Scientist: How does a nanobody grip a site where greasy side chains and exposed backbone lie among charged residues? The target is a transporter associated domain-containing protein from Micromonosporaceae.

Target sequence: MVRETDGALLLPGDFPLHDLPDVGVRLTFPLPRDYTTVAGLVLAGLGRLPTGPGDTVRLPGLTVEVVEVADRAVRRVRLRGPAAQC

Starting nanobody: QVQLVESGGGLVQAGGSLRLSCAASGFTGPIRFAYWYRQAPGKEREWVAAIFRSGSDTRYADSVKGRFTISRDNAKNTVYLQMNSLKPEDTAVYYCNVNIPESDTTADQYWGQGTQVTVSA

Predicted starting complex, target first:
Amino acid sequence: MVRETDGALLLPGDFPLHDLPDVGVRLTFPLPRDYTTVAGLVLAGLGRLPTGPGDTVRLPGLTVEVVEVADRAVRRVRLRGPAAQC
Amino acid sequence: QVQLVESGGGLVQAGGSLRLSCAASGFTGPIRFAYWYRQAPGKEREWVAAIFRSGSDTRYADSVKGRFTISRDNAKNTVYLQMNSLKPEDTAVYYCNVNIPESDTTADQYWGQGTQVTVSA
Repeated sequence: MVRETDGALLLPGDFPLHDLPDVGVRLTFPLPRDYTTVAGLVLAGLGRLPTGPGDTVRLPGLTVEVVEVADRAVRRVRLRGPAAQC
Repeated sequence: QVQLVESGGGLVQAGGSLRLSCAASGFTGPIRFAYWYRQAPGKEREWVAAIFRSGSDTRYADSVKGRFTISRDNAKNTVYLQMNSLKPEDTAVYYCNVNIPESDTTADQYWGQGTQVTVSA
């Protein structure tokens, strides 16, 4: 996990959604049970394989942006949530 | 231009029922995530119910479990909230929030304007 200067969090794509509170991201709404990682959440929101860096899913108080894609997998994402925003 | 229109609110006696609808238009993909929130006067907006791409994956706040049912009609791009056994504490403006893949690279969220639900004793 890397915190950027604007308060965003860089996370690996396999970062578990259940661990978001550990990095200060606390959601007041549920996420789909069929996906357990931040990469899975991106796929669930887009409904397709990632096309590359910049793919974005926006939810209430949470933005997930793809930063790195390799081998048709999301390797890194940038999160902006209620606790991660300036 | 994505638009969300909530409807179905109104005044109802305690113990009664209402069915809210959230009709979404102005896009070509399916709704991915849908949420109902509510906001009572002087309180923060709170999450009430959620439904996901699989219509069987539904979630409810503890305060409404067993009384409210969320559902969706993908052919109409509409999300519903069936509210039964209504109590005065359910009085609030109810909002829908949906996540829609609006382009190949973006799935954005949208809020409706809200519909008032008033439950009298």

Colleague: It has to cover the nonpolar surface without stranding polar groups. The structures here are predictions, and every effect on binding is a computed judgement of the interface, not a measurement. Numbering is sequential along each chain, following no antibody scheme.

Scientist: Take the starting nanobody as the reference. What about glutamine in place of its Tyr35, threonine in place of Arg53 and asparagine in place of Asp57?

Colleague: The tyrosine touches target Phe29 and Pro30, Asp57 binds target Arg33's backbone, and Arg53 has no steady partner. The variant scores level, so the reference stays. Several contacts with target Pro30 disappear, perhaps offset by new hydrogen bonds, including Asn57's to target Asp34.

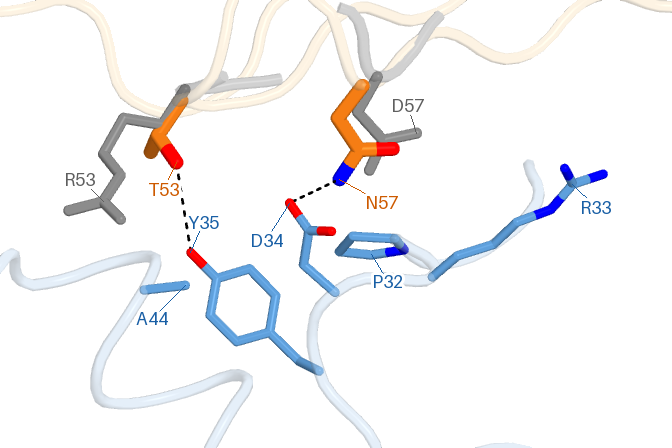
Asparagine in place of Asp57 and threonine in place of Arg53, with old side chains gray, new ones orange, and target residues, including Arg33 and Asp34, blue. The close-ups each come from a single predicted structure, whose polar contacts are dashed; the discussion ignores those that don't recur across predictions.

Scientist: And histidine in place of that unpartnered Arg53?

Colleague: It scores above the reference and replaces it. His53 also lacks a steady contact, so any benefit is probably indirect. Elsewhere, binder Arg32 gains a hydrogen bond to target Ala44, and binder Pro101 meets target Leu46.

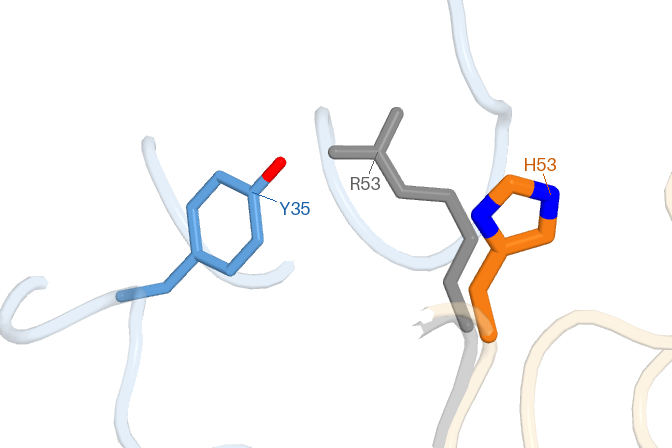
Histidine in place of Arg53, with the target's Tyr35.

Scientist: What about glutamine in place of Arg32, threonine in place of Phe52 and histidine in place of Asn97?

Colleague: The originals touch target Ala44 and Gly45, Pro30 through Pro32, and Pro60, respectively. The modelled interface deteriorates sharply. Gln32 lacks the backbone hydrogen bond, Thr52 reaches only target Pro32, and His97 keeps its partner. Lost aromatic cover may contribute, though the effects are entangled.

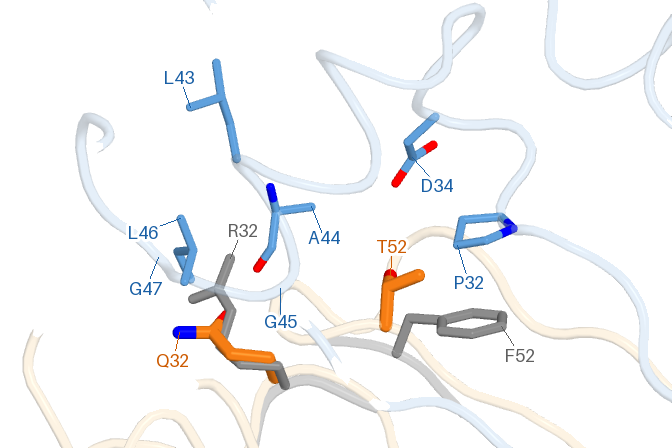
Glutamine in place of Arg32 and threonine in place of Phe52, with target Pro32, Ala44 and Gly45.

Scientist: Serine in place of Thr105, in CDR3?

Colleague: The threonine rests against target Asp55 and pairs backbones with target Thr56. The substitution is predicted to be harmless, without gain. Serine keeps both interactions, suggesting the methyl group is dispensable.

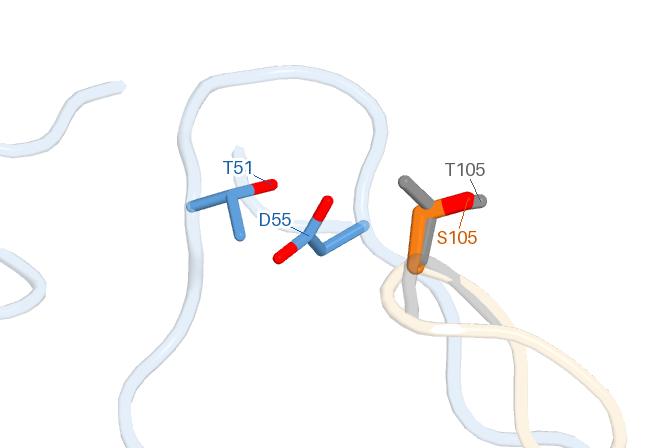
Serine in place of Thr105, with target Thr51 and Asp55.

Scientist: How does asparagine in place of Arg32 fare?

Colleague: That CDR1 arginine meets the target helix at Ala44 and Gly45. The variant scores below the reference. Asparagine bonds to Gly45's backbone instead, while binder Pro101 and Ala107 lose their helix contacts. Side-chain reach may matter.

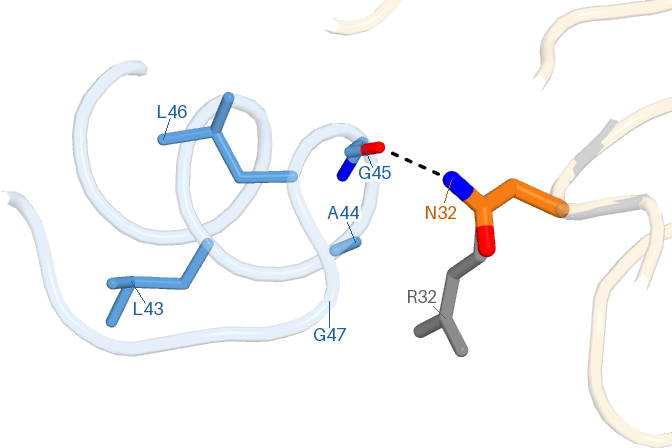
Asparagine in place of Arg32, with target Leu43 through Gly47.

Scientist: And phenylalanine in place of Arg32, against that same helix?

Colleague: It is predicted to be harmful. The ring lies against target Leu46 and Gly47, which apparently cannot make up for arginine's hydrogen bond to the helix.

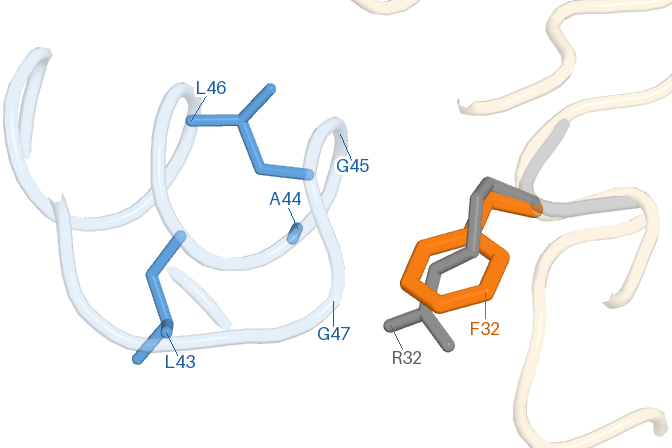
Phenylalanine in place of Arg32, with target Leu43 through Gly47.

Scientist: What about leucine in place of Asp57, in CDR2?

Colleague: In the reference, the aspartate forms a salt bridge and a backbone hydrogen bond with target Arg33. The modelled interface deteriorates. Leucine finds no lasting contact, presumably because it can supply neither polar interaction.

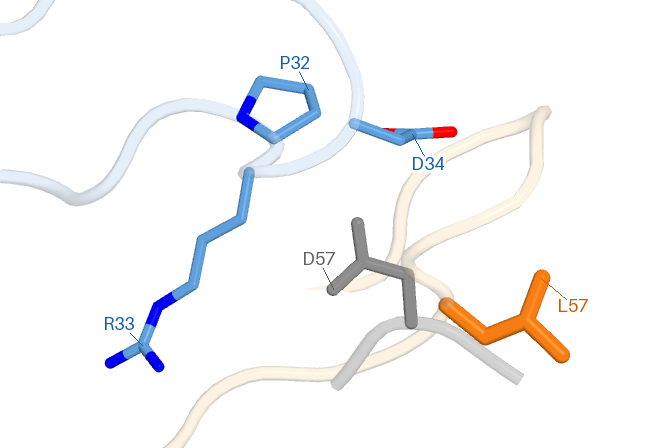
Leucine in place of Asp57, with target Pro32, Arg33 and Asp34.

Scientist: Glutamate in place of Asp104?

Colleague: Asp104 pairs its charge with target Arg48. The variant scores about the same. Glutamate only grazes that arginine and its surroundings, so the salt bridge seems to add little.

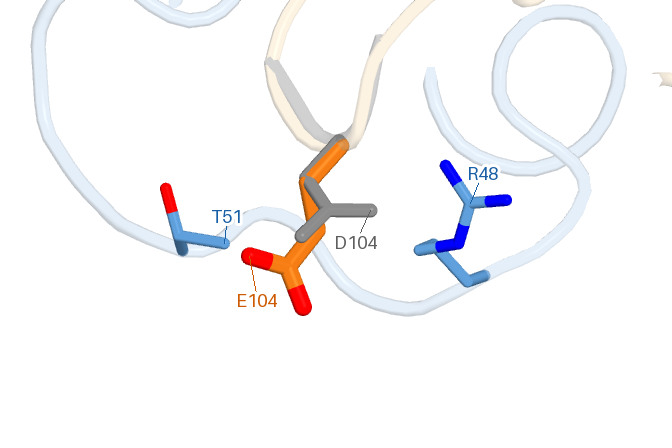
Glutamate in place of Asp104, with target Arg48 and Thr51.

Scientist: Consider serine in place of Tyr35, asparagine in place of Asp57 and aspartate in place of Asn97.

Colleague: The tyrosine covers target Phe29, Pro30 and Pro60, Asp57 holds target Arg33, and Asn97 also touches Pro60. This scores far below the reference. The nanobody shifts, Asp97 pairs with target Arg58, and Ser35 and Asn57 hardly reach the target. Asn57 also appears in a tolerated combination, which casts suspicion on the other substitutions or their interplay.

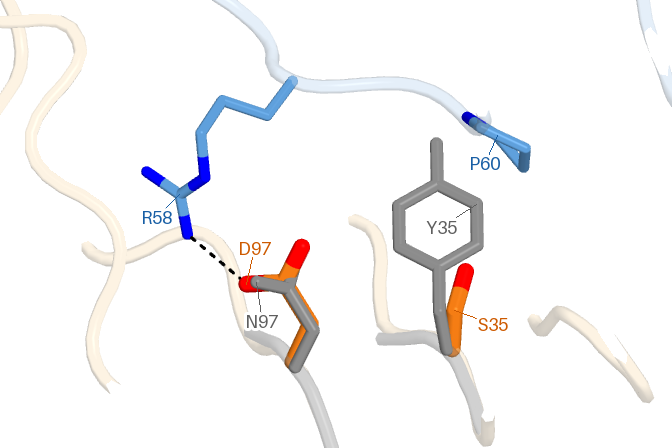
Serine in place of Tyr35 and aspartate in place of Asn97, with target Arg58 and Pro60 and the old binder overlaid on the new pose.

Scientist: Serine in place of Gln109?

Colleague: The glutamine lies along target Arg58 through Pro60, bonding to Leu59's backbone. The modelled interface holds steady. Serine still touches target Leu59 and pairs backbones with Arg58, which may be enough.

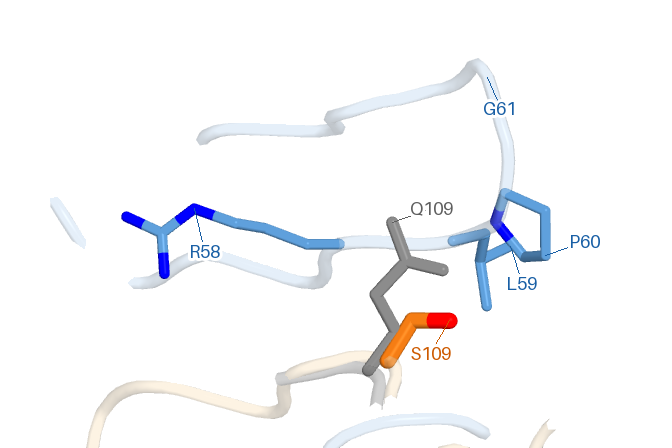
Serine in place of Gln109, with target Arg58 through Gly61.

Scientist: Asparagine in place of Asp108?

Colleague: Asp108 makes a salt bridge with target Arg58. The substitution is predicted to be neutral. Asparagine hydrogen-bonds to the same arginine, so the charge looks optional.

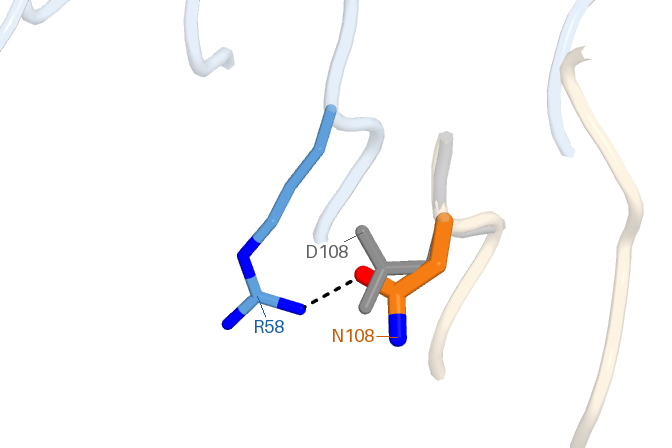
Asparagine in place of Asp108, with target Arg58.

Scientist: What does asparagine in place of Arg59 do?

Colleague: The binder's arginine touches target Pro30 and the similarly charged Arg33. The variant scores level with the reference. Asparagine retains only the proline contact, so relief from repulsion may balance lost packing.

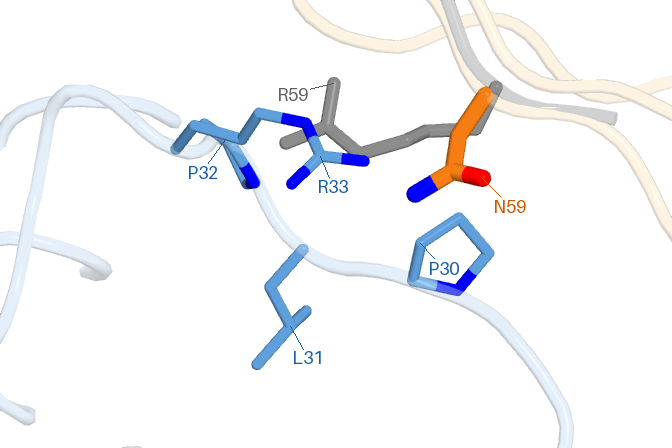
Asparagine in place of Arg59, with target Pro30 through Arg33.

Scientist: And tyrosine in place of Asp57, glycine in place of Asp104 and leucine in place of Ala107?

Colleague: The aspartates pair with target Arg33 and Arg48. Ala107 nestles against target Gly45, Leu46 and Val57, its backbone bonded to Thr56 and Arg58. The combination is predicted to be very harmful. No reliable binding arrangement emerges, so contacts cannot explain it. Crowding by leucine is one guess.

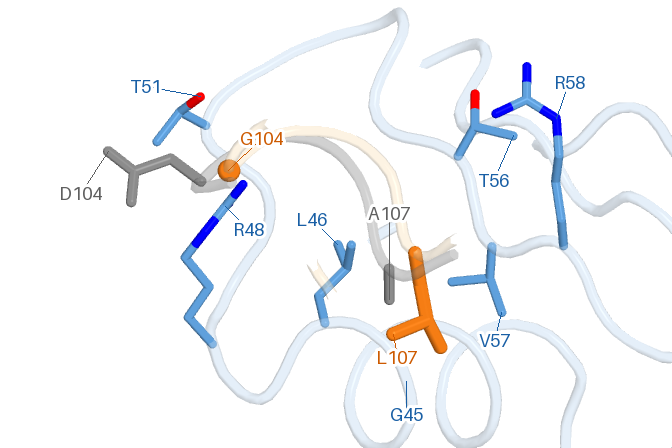
Leucine in place of Ala107 and glycine in place of Asp104, with target Leu46, Arg48 and Val57.

Scientist: What about arginine in place of Asp57, the partner of target Arg33?

Colleague: That scores below the reference. Arginine forms a salt bridge with target Asp34 instead, apparently a poor trade for the hold on Arg33.

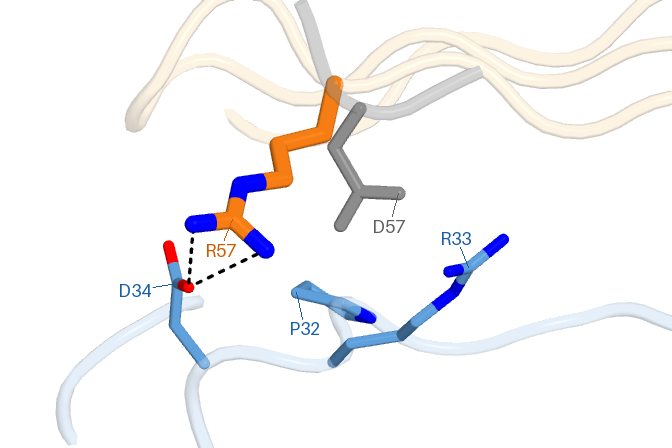
Arginine in place of Asp57, with target Arg33 and Asp34.

Scientist: Tyrosine in place of Asp108, which pairs with target Arg58?

Colleague: The modelled interface is no better or worse. Tyrosine merely brushes the arginine, while binder Thr106 meets target Thr56. Again, this salt bridge seems expendable.

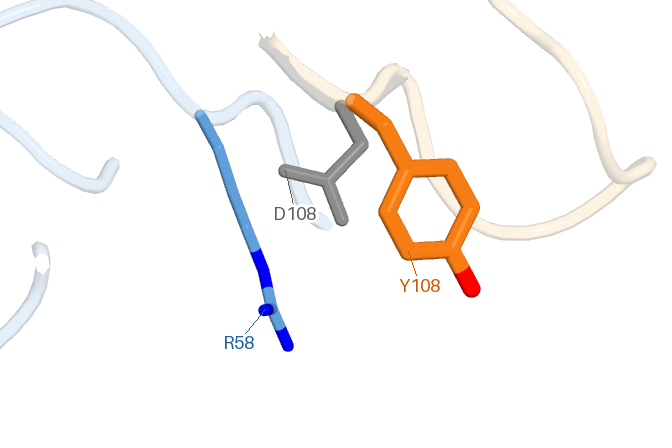
Tyrosine in place of Asp108, with target Arg58.

Scientist: How about leucine in place of Phe33, methionine in place of Tyr35 and phenylalanine in place of Ala50?

Colleague: Phe33 sits among target Pro32, Leu41, Ala44, Gly45 and Leu59. The other two touch target Pro30, with the tyrosine bonding to its backbone. The modelled interface deteriorates. Leu33 keeps only target Ala44, Met35 touches target Phe29 and Pro60, and Phe50 meets target Pro32. Weaker coverage of the nonpolar patch is a likely cause, though no substitution is isolated.

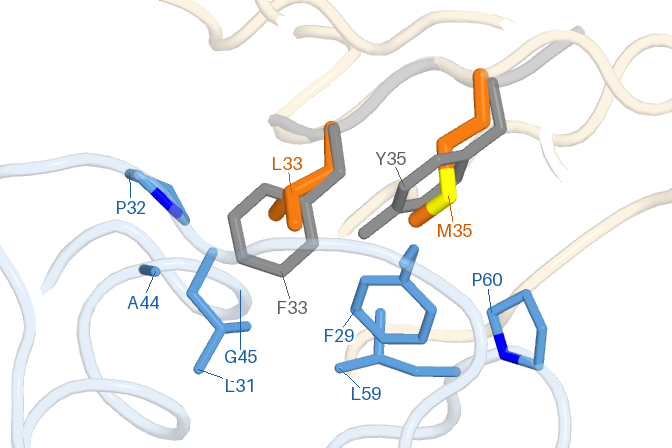
Leucine in place of Phe33 and methionine in place of Tyr35, with target Phe29, Pro32, Ala44 and Pro60.

Scientist: And leucine in place of Asn99, proline in place of Asp104 and asparagine in place of Gln109?

Colleague: Asn99 bonds to target Arg58's backbone and touches Leu59, Asp104 pairs with target Arg48, and Gln109 lines target Arg58 through Pro60. This scores far above the reference and takes its place. Leu99 contacts target Gly45, Val57 and Leu59, while Pro104 scarcely reaches target Arg48. Asn109 bonds to target Arg58's backbone through both its backbone and side chain. Plausibly, leucine buries nonpolar surface, Asn109 takes over Asn99's hydrogen bond and proline stiffens the loop, but their contributions cannot be separated.

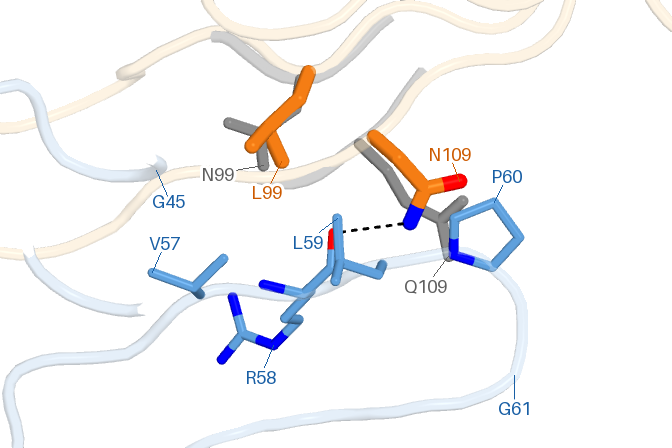
Asparagine in place of Gln109 and leucine in place of Asn99, with target Gly45, Val57, Arg58 and Leu59.

Scientist: Which design comes out best overall?

Colleague: That variant, carrying His53, Leu99, Pro104 and Asn109. It scores far above the start, with a confidently predicted interface.

Its sequence: QVQLVESGGGLVQAGGSLRLSCAASGFTGPIRFAYWYRQAPGKEREWVAAIFHSGSDTRYADSVKGRFTISRDNAKNTVYLQMNSLKPEDTAVYYCNVLIPESPTTADNYWGQGTQVTVSA

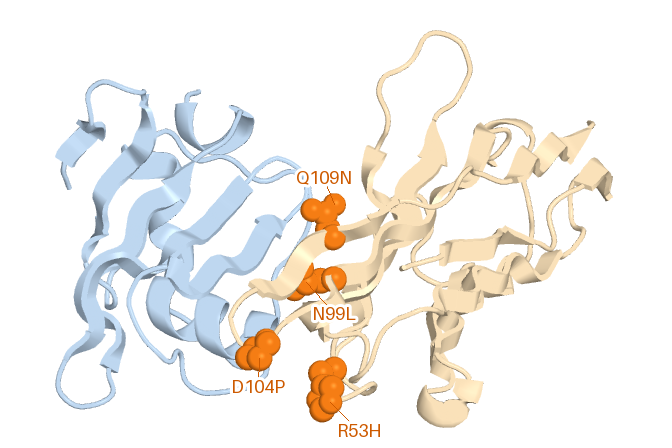
The final complex, with the target pale blue, the binder pale orange and substituted side chains as orange spheres.

Scientist: So what does this target want from a binder?

Colleague: The predictions favor aromatics at binder positions 33, 35 and 52, covering the target's proline-bearing loop and nearby helix. They also favor a CDR3 backbone paired with target Thr56 and Arg58, with small Ala107, nonpolar Leu99 and polar Asn109, alongside Pro104. Those side-chain preferences all rest on combined substitutions.

Single substitutions support binder Arg32 at the helix, Asp57 facing target Arg33, and His53 despite its lack of steady contact. The salt bridges from binder positions 104 and 108 appear optional. The predictions argue against asparagine or phenylalanine at 32, leucine or arginine at 57, and most combinations that strip away the aromatic cover.